# Side-chain changes in a minibinder against Spartinivicinus cytochrome c

This site on cytochrome c from Spartinivicinus mixes aromatic and aliphatic side chains with lysines, glutamates and the backbone of a loop. A binder has to cover the nonpolar surface without stranding the polar groups beside it. Every structure and effect on binding described here is computed, not measured.

Target sequence: MNKLYFTICTLAACTTTQSSLAEDFSNTIKQRQQTFKAIEAFIDDFEKPISNIEWEIINKKISELAKLTHQLPELFPPGSSEDSKSKEKIWDSKQDFNHRLAELNNAFNNMQQASLEKKWQLLTENYKIAKNSCNSCHRKYRSLW

Starting binder, 75 residues: SPAAERRAELLENGSRMAYVILGEEDPDFTEDNPESRAEAVRIVEEFMAEHPEEAENDLEKAEGLLLQRLFELAQ

Modelled complex:
């Protein structure tokens, strides 16, 4: 008799355990938010006067963003959604979302090569591709509030 | 001549940068539009007149300065 009542309490503990596992994405969510903030900071910074720009510094920033964007698809595991239903659209269309992130990463890889070659025209073209990829993905997968 | 080749390359590359930067503010400013092509050439030729040493001798620096100019024009 008393062992059966402990079993009922165990079922409640199972529910609590499942909820605890669902909450274990905080580092993953923080990393993807930090990556998007780093991209936004780069975009804002790119349009500043060139008189203070050094190719070594530009290349280092772009190389880090190429690495971060390469890792982005892994930072959206199932169950890691925020509270917005429009953000859950990512997991309904994960193949399209991952393709868009690959296009973004490719733009940063091309920018990295352009910066190593010190070719402003090529850097500018791929900067625009990166910016458009960010805007397009943001419009589709993030709610406008 | 090498200087003429660098000026021609700057005109081509500068026009491409112009479509990217000015096309963000004006969707009709594209390579397909003859008026846009003429304006891009005008902007780059005016830049080359203001920066003849860079245009003839230092394409990397000339393109960088021109890009800054294009961002200023887009504002």

Helix 1 of the binder lies along the target helix running from Trp120 to Lys131. Binder helix 4 also meets target Trp120 and extends across target Phe46, Glu47 and Ile50. Each candidate is made from the current lead, initially the starting binder, and compared with it. All changes are in the binder.

## 1. E63Q and Q75Y

Binder Glu63, in helix 4, rests against target Trp120 and hydrogen-bonds to the backbone of target Gln121. The terminal Gln75 has no lasting contact. Provided these changes are present, the binder's predicted hold loosens. Tyr75 reaches target Glu47, but Gln63 loses the hydrogen bond, perhaps because an amide is a weaker acceptor than a carboxylate.

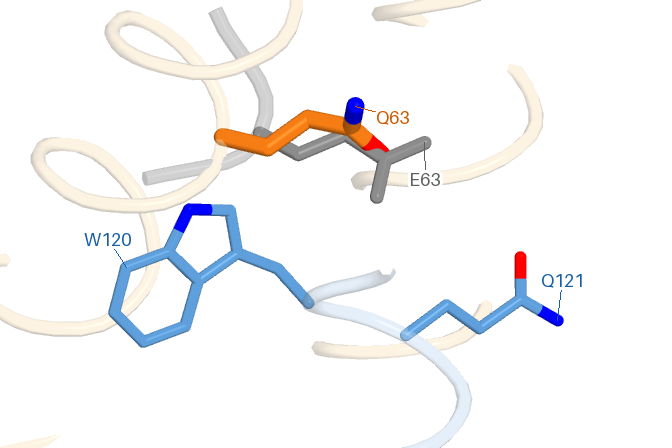
E63Q beside target Trp120 and Gln121, with the old side chain gray, the new one orange and target residues blue. In every panel, a dashed line is a polar contact in that particular model; the text follows the consensus of the predictions, so the two can differ.

## 2. E24A and F71Y

Binder Glu24, in helix 1, forms a salt bridge with target Lys131, while Phe71, in helix 4, covers target Phe46 and Glu47. This variant is set aside, as it is predicted to bind far worse. No reliable complex emerges. Alanine cannot pair with lysine and the tyrosine hydroxyl may lack a partner, so either could be responsible.

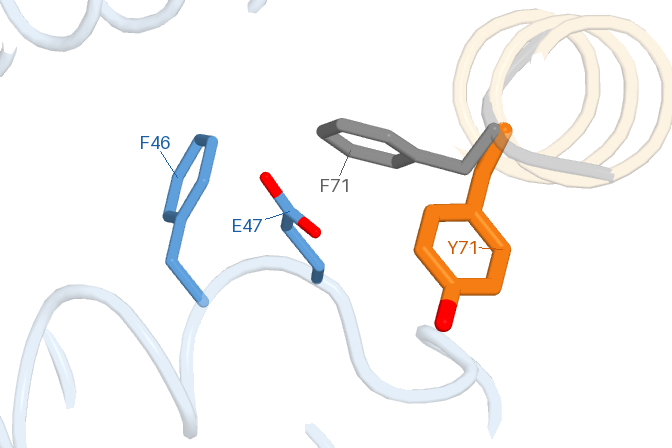
F71Y, overlaid on the lead's pose, with target Phe46 and Glu47.

## 3. M17L and L67F

Binder Met17 spans target Trp120, Gln121 and Thr124, and Leu67 meets the same tryptophan from helix 4. With both replaced, the binder is expected to bind much less tightly. Its placement becomes uncertain. Both new residues are hydrophobic, which suggests that shape matters here: a branched leucine or rigid ring may fit poorly around the indole.

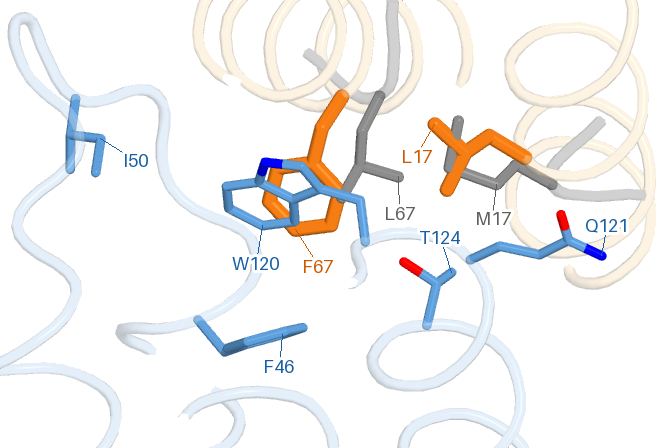
M17L and L67F near target Trp120, Gln121 and Thr124.

## 4. E24D, E60D and E63A

Alongside Glu24 and Glu63, this candidate alters binder Glu60, which hydrogen-bonds to target Trp55, touches target Lys118 and makes a backbone hydrogen bond with target Trp120. Predicted affinity falls far below that of the current lead. Asp24 touches target Lys128 but loses the salt bridge, Asp60 misses Trp55, and Ala63 loses the bond to target Gln121. The shorter side chains apparently cannot reach these partners.

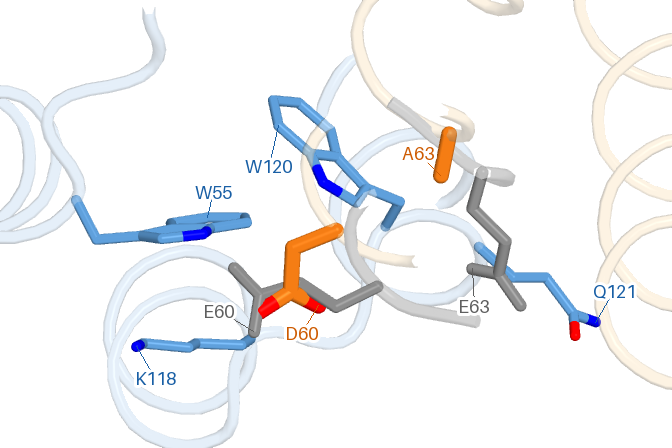
E60D and E63A with target Trp55, Lys118, Trp120 and Gln121.

## 5. M17W, V20A and E63Q

Binder Val20 lies against target Thr124, Glu125 and Lys128, one turn from Met17, while Glu63 borders target Trp120. According to the model, these changes likely diminish binding greatly. The binder finds no well-defined position. Added bulk at 17 and lost bulk at 20 may upset the fit between the helices.

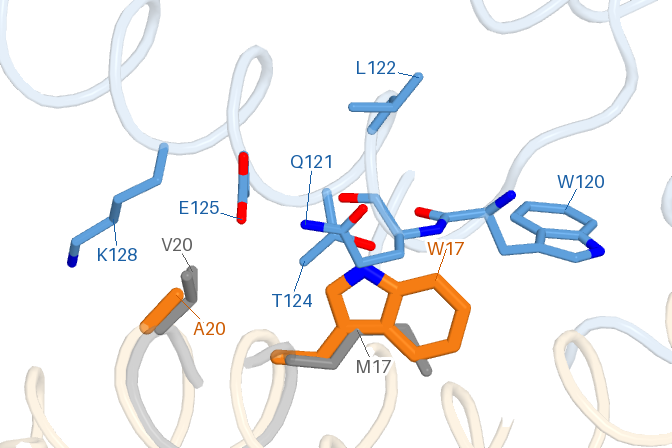
M17W and V20A, overlaid on the lead's pose, with target Trp120, Gln121, Thr124 and Lys128.

## 6. I21H, E60F and Q68L

Binder Ile21 touches target Thr124, Glu60 bonds to target Trp55, and Gln68 leans on target Ile50. With these three changes in place, the modelled hold weakens sharply. No dependable arrangement remains to explain the loss, though histidine brings polarity to an aliphatic contact and phenylalanine may crowd the space near Trp55.

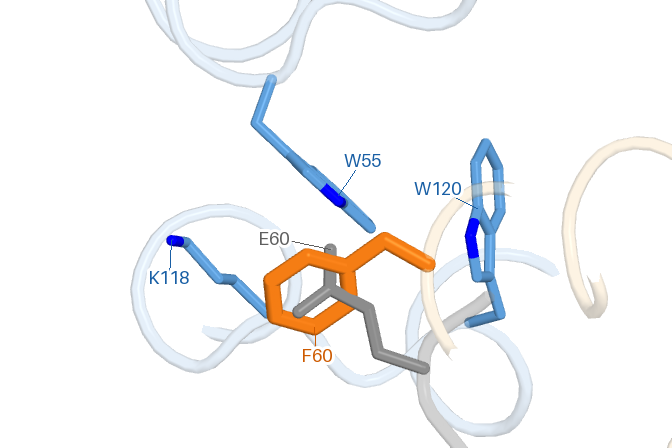
E60F with target Trp55, Lys118 and Trp120.

## 7. E24L, E63I and Q68R

Binder Glu24 pairs with target Lys131, Glu63 bonds to the backbone of target Gln121, and Gln68 contacts target Ile50. The variant is dropped for far weaker predicted binding. Its docking is unresolved. Aliphatic side chains cannot reproduce either glutamate's polar interaction, which may account for the result regardless of Arg68.

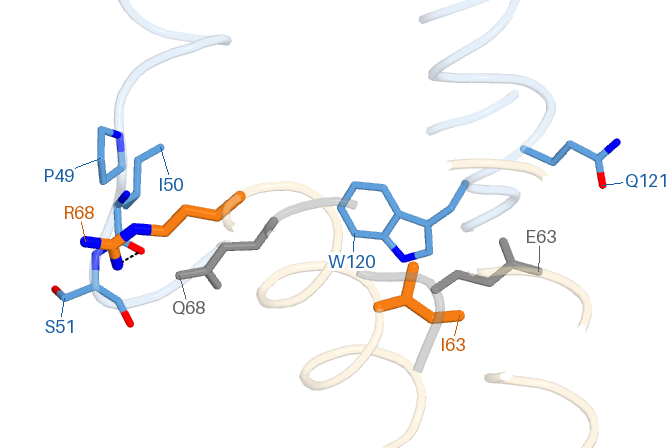
Q68R and E63I with target Ile50, Ser51, Trp120 and Gln121.

## 8. R16Q and F71N

Binder Arg16 rests on target Gln121, and Phe71 on target Phe46 and Glu47. With this pair of changes, much looser binding is expected. The model cannot place the binder with confidence. A small, polar asparagine plausibly leaves Phe46 uncovered, although the charge lost at 16 may also contribute.

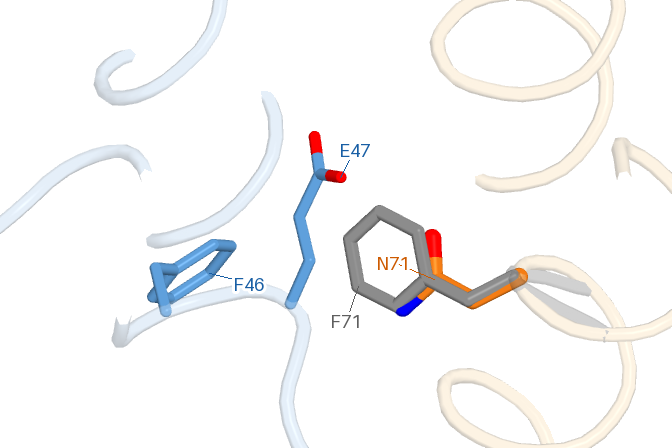
F71N, overlaid on the lead's pose, with target Phe46 and Glu47.

## 9. N13K, E24L and F71H

Binder Asn13 touches target Gln121, Glu24 bridges to target Lys131, and Phe71 adjoins target Phe46. Computed affinity is greatly diminished relative to the current lead. No convincing complex forms. Removing the acid at 24 while making the ring at 71 more polar may weaken two contacts at once.

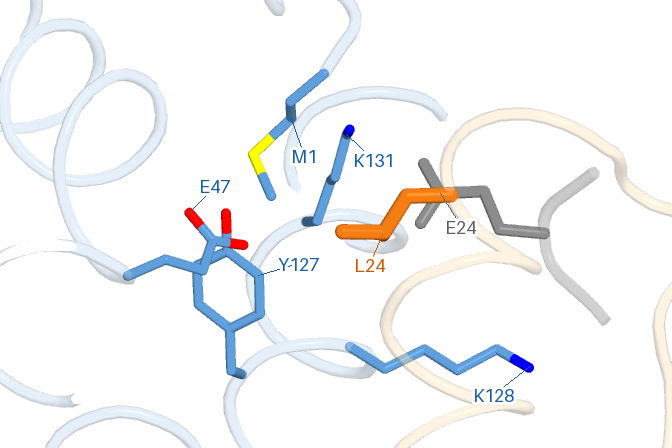
E24L with target Glu47, Tyr127, Lys128 and Lys131.

## 10. N13Q, R16K and E63Q

Binder Asn13, Arg16 and Glu63 all contact target Gln121. The model indicates that these conservative changes likely reduce binding. Gln13 and Lys16 still touch Gln121, whereas Gln63 again loses its hydrogen bond. That loss, shared with candidate 1, is a plausible cause, though it is never tested alone.

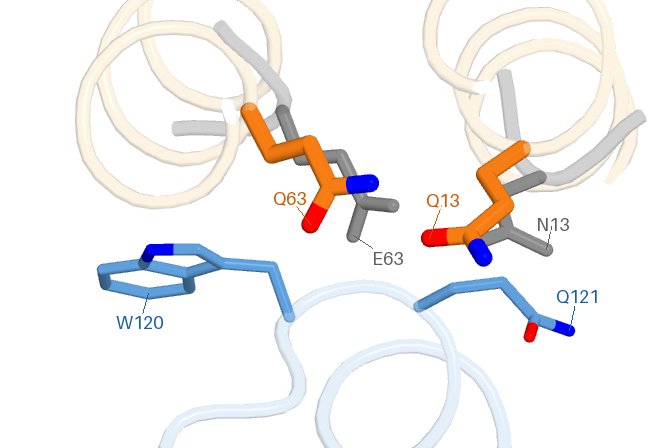
E63Q and N13Q with target Trp120 and Gln121.

## 11. R16K, Q68R and F71L

Binder Arg16 contacts target Gln121, Gln68 contacts target Ile50, and Phe71 covers target Phe46 and Glu47. Provided all three changes are present, the predicted hold tightens, and this becomes the current lead. Lys16 keeps its contact, Leu71 retains only Glu47, and Arg68 hydrogen-bonds to the backbone of Ile50. A long donor suits a loop's exposed carbonyls and may outweigh the lost aromatic contact. Since R16K and Q68R each also occur in a weaker candidate, their value appears to depend on context.

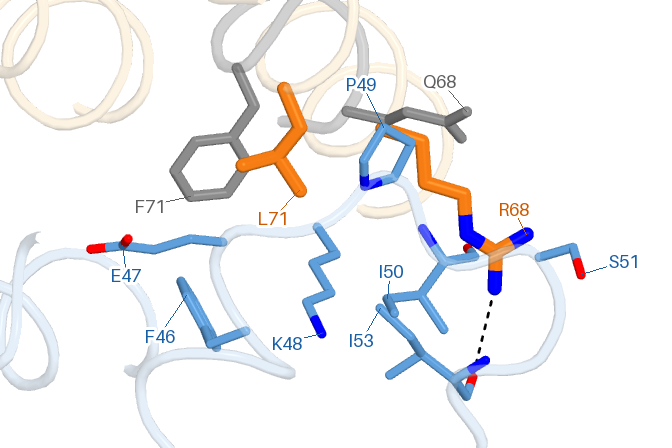
Q68R and F71L with target Phe46, Glu47 and Ile50.

## 12. E24Y, E60I and L71W

In the new lead, binder Glu24 pairs with target Lys131 but also lies near the like charge of target Glu47. Glu60 bonds to target Trp55, and Leu71 touches Glu47. This variant is discarded, with far poorer binding predicted. Its position is indeterminate. Any relief from repulsion may be outweighed by losing the salt bridge or by introducing two large rings.

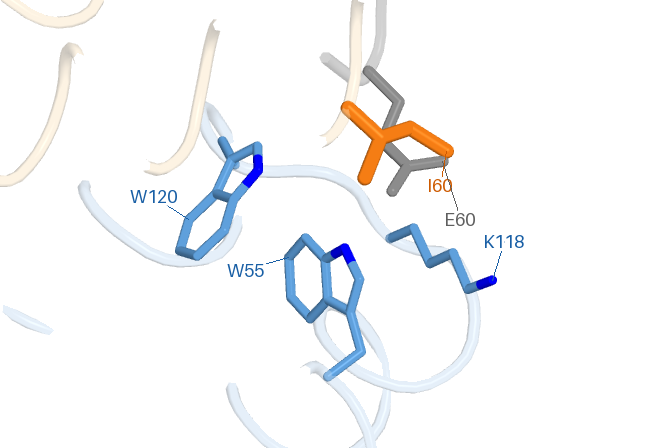
E60I with target Trp55, Lys118 and Trp120.

## 13. E60R, E72M and Q75L

Binder Glu60 sits by target Trp55 and Lys118, while Glu72 and Gln75 both touch target Pro49. With these changes, the binder is expected to bind far less tightly. No trustworthy structure results. Arginine would bring positive charge close to Lys118, a possible penalty that cannot be separated from the other two changes.

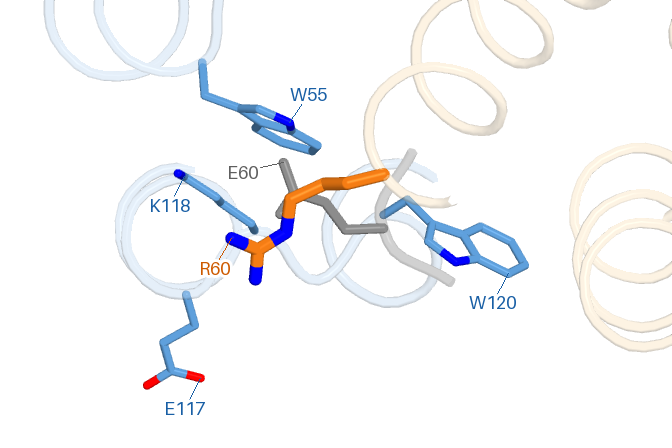
E60R with target Trp55, Glu117, Lys118 and Trp120.

## 14. K16D, G64Y and R68N

Binder Lys16 touches target Gln121, Gly64 only grazes target Trp120, and Arg68 bonds to the backbone of target Ile50. Predicted affinity drops steeply from the current lead. Asn68 keeps that bond, and Tyr64 contacts target Ile50, Ile53 and Trp120 while hydrogen-bonding to the loop backbone. However, Asp16 approaches the like charge of target Glu125, and binder Glu60 loses its backbone bond to Trp120. Repulsion, or a ring wedging helix 4 away, could cancel the added contacts.

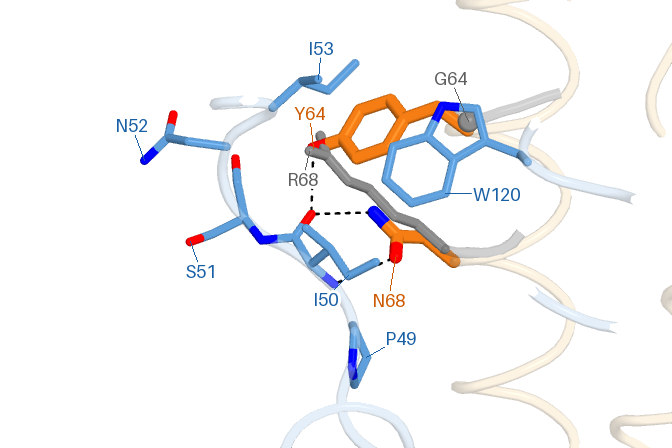
G64Y and R68N with target Ile50, Ser51, Ile53 and Trp120.

## 15. V20I and R68Y

Binder Val20 lies against target Thr124 and Lys128, and Arg68 bonds to the backbone of target Ile50. From what the model says, these changes likely enhance binding, and both are carried forward. Ile20 adds contact with target Glu125. Tyr68 hydrogen-bonds to the backbone of target Phe46 and nestles against target Glu47, Lys48, Ile50 and Trp120. The binder shifts, bringing its Ile21 and Leu71 to target Tyr127 and its Leu65 to target Ile53, while the Glu24 salt bridge breaks. Broader packing probably compensates, though neither change can take sole credit.

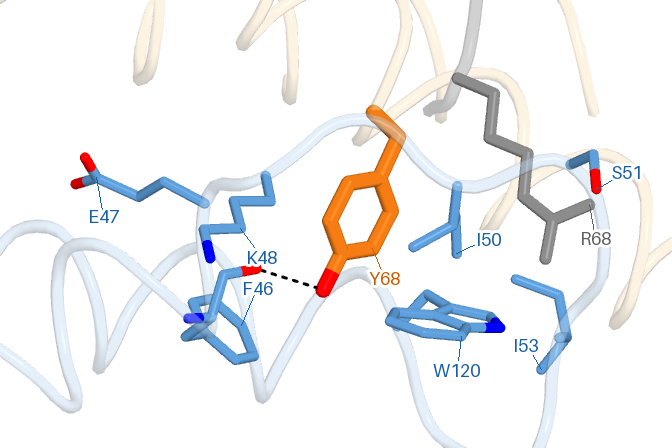
R68Y with target Phe46, Glu47, Lys48, Ile50 and Trp120.

## 16. K61R and L67S

Binder Lys61 just brushes target Asn52 and Ile53, while Leu67 lies against target Trp120. With both changes present, the computed hold loosens greatly. The binder lacks a settled orientation. Serine is the more likely cause, since it withdraws nonpolar surface from the tryptophan and favors helices less than leucine does.

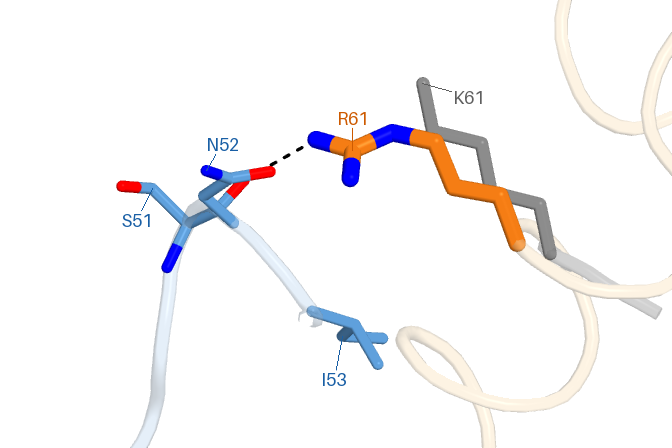
K61R with target Ser51, Asn52 and Ile53.

## 17. G64F and Y68W

Binder Gly64 makes slight contact with target Ile53 and Trp120, and Tyr68 bonds to the backbone of target Phe46. The variant is not kept, as its predicted binding is much worse. The complex is poorly defined. Tryptophan lacks the tyrosine hydroxyl, and this second unfavorable result with a ring at 64 suggests limited room there.

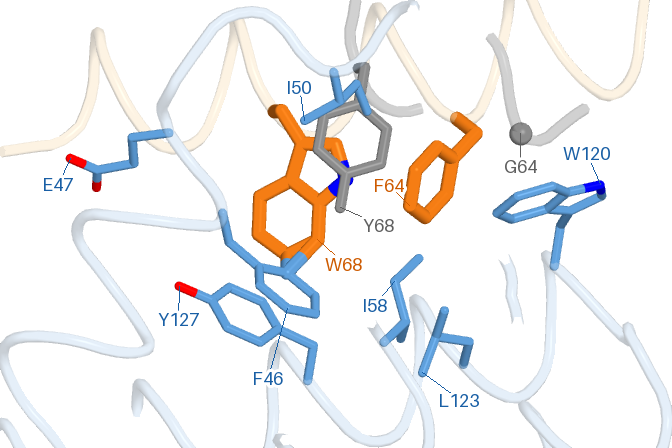
Y68W and G64F with target Phe46, Ile50, Trp120 and Tyr127.

## 18. N13Y and E60M

Binder Asn13 touches target Gln121, while Glu60 contacts target Trp55, Lys118 and Trp120. With these replacements, far weaker binding is expected. No clear binding geometry is available to show why. Tyrosine may be too large beside Gln121, and methionine gives up the hydrogen bond to Trp55.

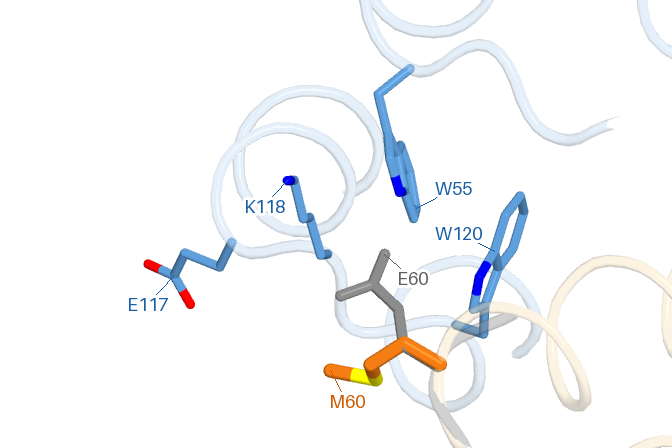
E60M, overlaid on the lead's pose, with target Trp55, Lys118 and Trp120.

## 19. E60I, L71F and Q75Y

Binder Glu60 bonds to target Trp55 and Trp120, Leu71 touches target Tyr127, and Gln75 only skims target Glu47. Predicted affinity improves over the current lead, and all three changes are retained. Ile60 keeps only the backbone bond to Trp120. Phe71 covers target Phe46, Glu47 and Tyr127, while Tyr75 lies on Glu47 and hydrogen-bonds to target Lys131. The Glu24 salt bridge returns, although binder Tyr68 leaves Trp120 and Ile21 leaves Tyr127. Gains near the binder's C-terminus plausibly offset these losses. E60I and Q75Y also appear in weaker candidates, so neither is shown to help alone.

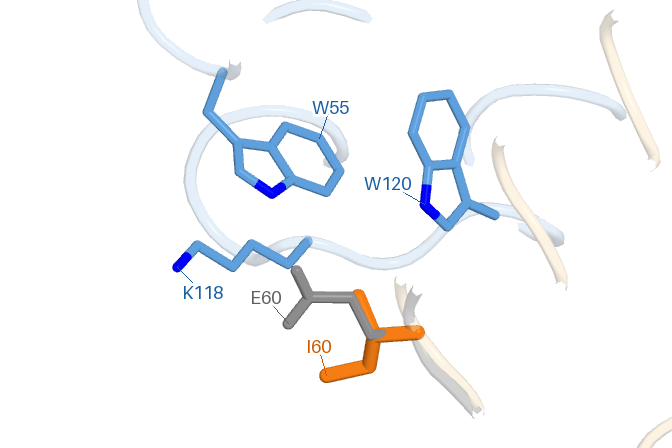
E60I with target Trp55, Lys118 and Trp120.

## The resulting design

Candidate 19 is the best overall, with a confidently modelled interface and far stronger predicted binding than the starting binder. It carries R16K, V20I, E60I, Q68Y and Q75Y, with Phe71 restored.

Final sequence: SPAAERRAELLENGSKMAYIILGEEDPDFTEDNPESRAEAVRIVEEFMAEHPEEAENDLIKAEGLLLYRLFELAY

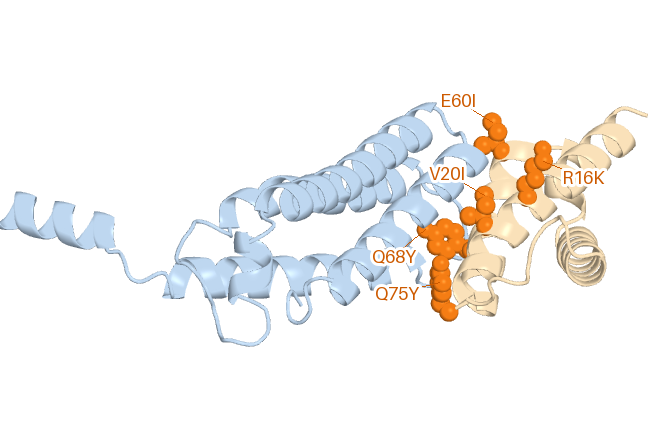
The final complex, with the target pale blue, the binder pale orange and side chains that differ from the start as orange spheres.

## What the predictions favor

Because every candidate combines changes, these preferences are inferences. Around target Trp120 and Thr124, the predictions favor nonpolar residues of the right shape: binder Met17, Ile20, Ile21 and Leu67. On helix 4, they favor a tyrosine at 68 that both contacts target Ile50 and bonds to the backbone of target Phe46. Phenylalanine at 71 suits target Phe46 and Tyr127, although leucine is tolerated, and tyrosine at 75 can reach target Lys131.

Glutamate is favored at binder positions 24 and 63, since every candidate replacing either fares worse. Even so, one improved lead lacks the Glu24 salt bridge, and Glu63 in the final design retains only its contact with target Trp120. At binder position 60, the backbone bond to Trp120 persists in every lead, whereas the acidic side chain can be spared in a suitable context.

The predictions disfavor candidates with rings at binder positions 17, 64 or 67, serine at 67, or more polar or larger residues than phenylalanine at 71. They also argue against placing an acid near target Glu125 or a base near target Lys118.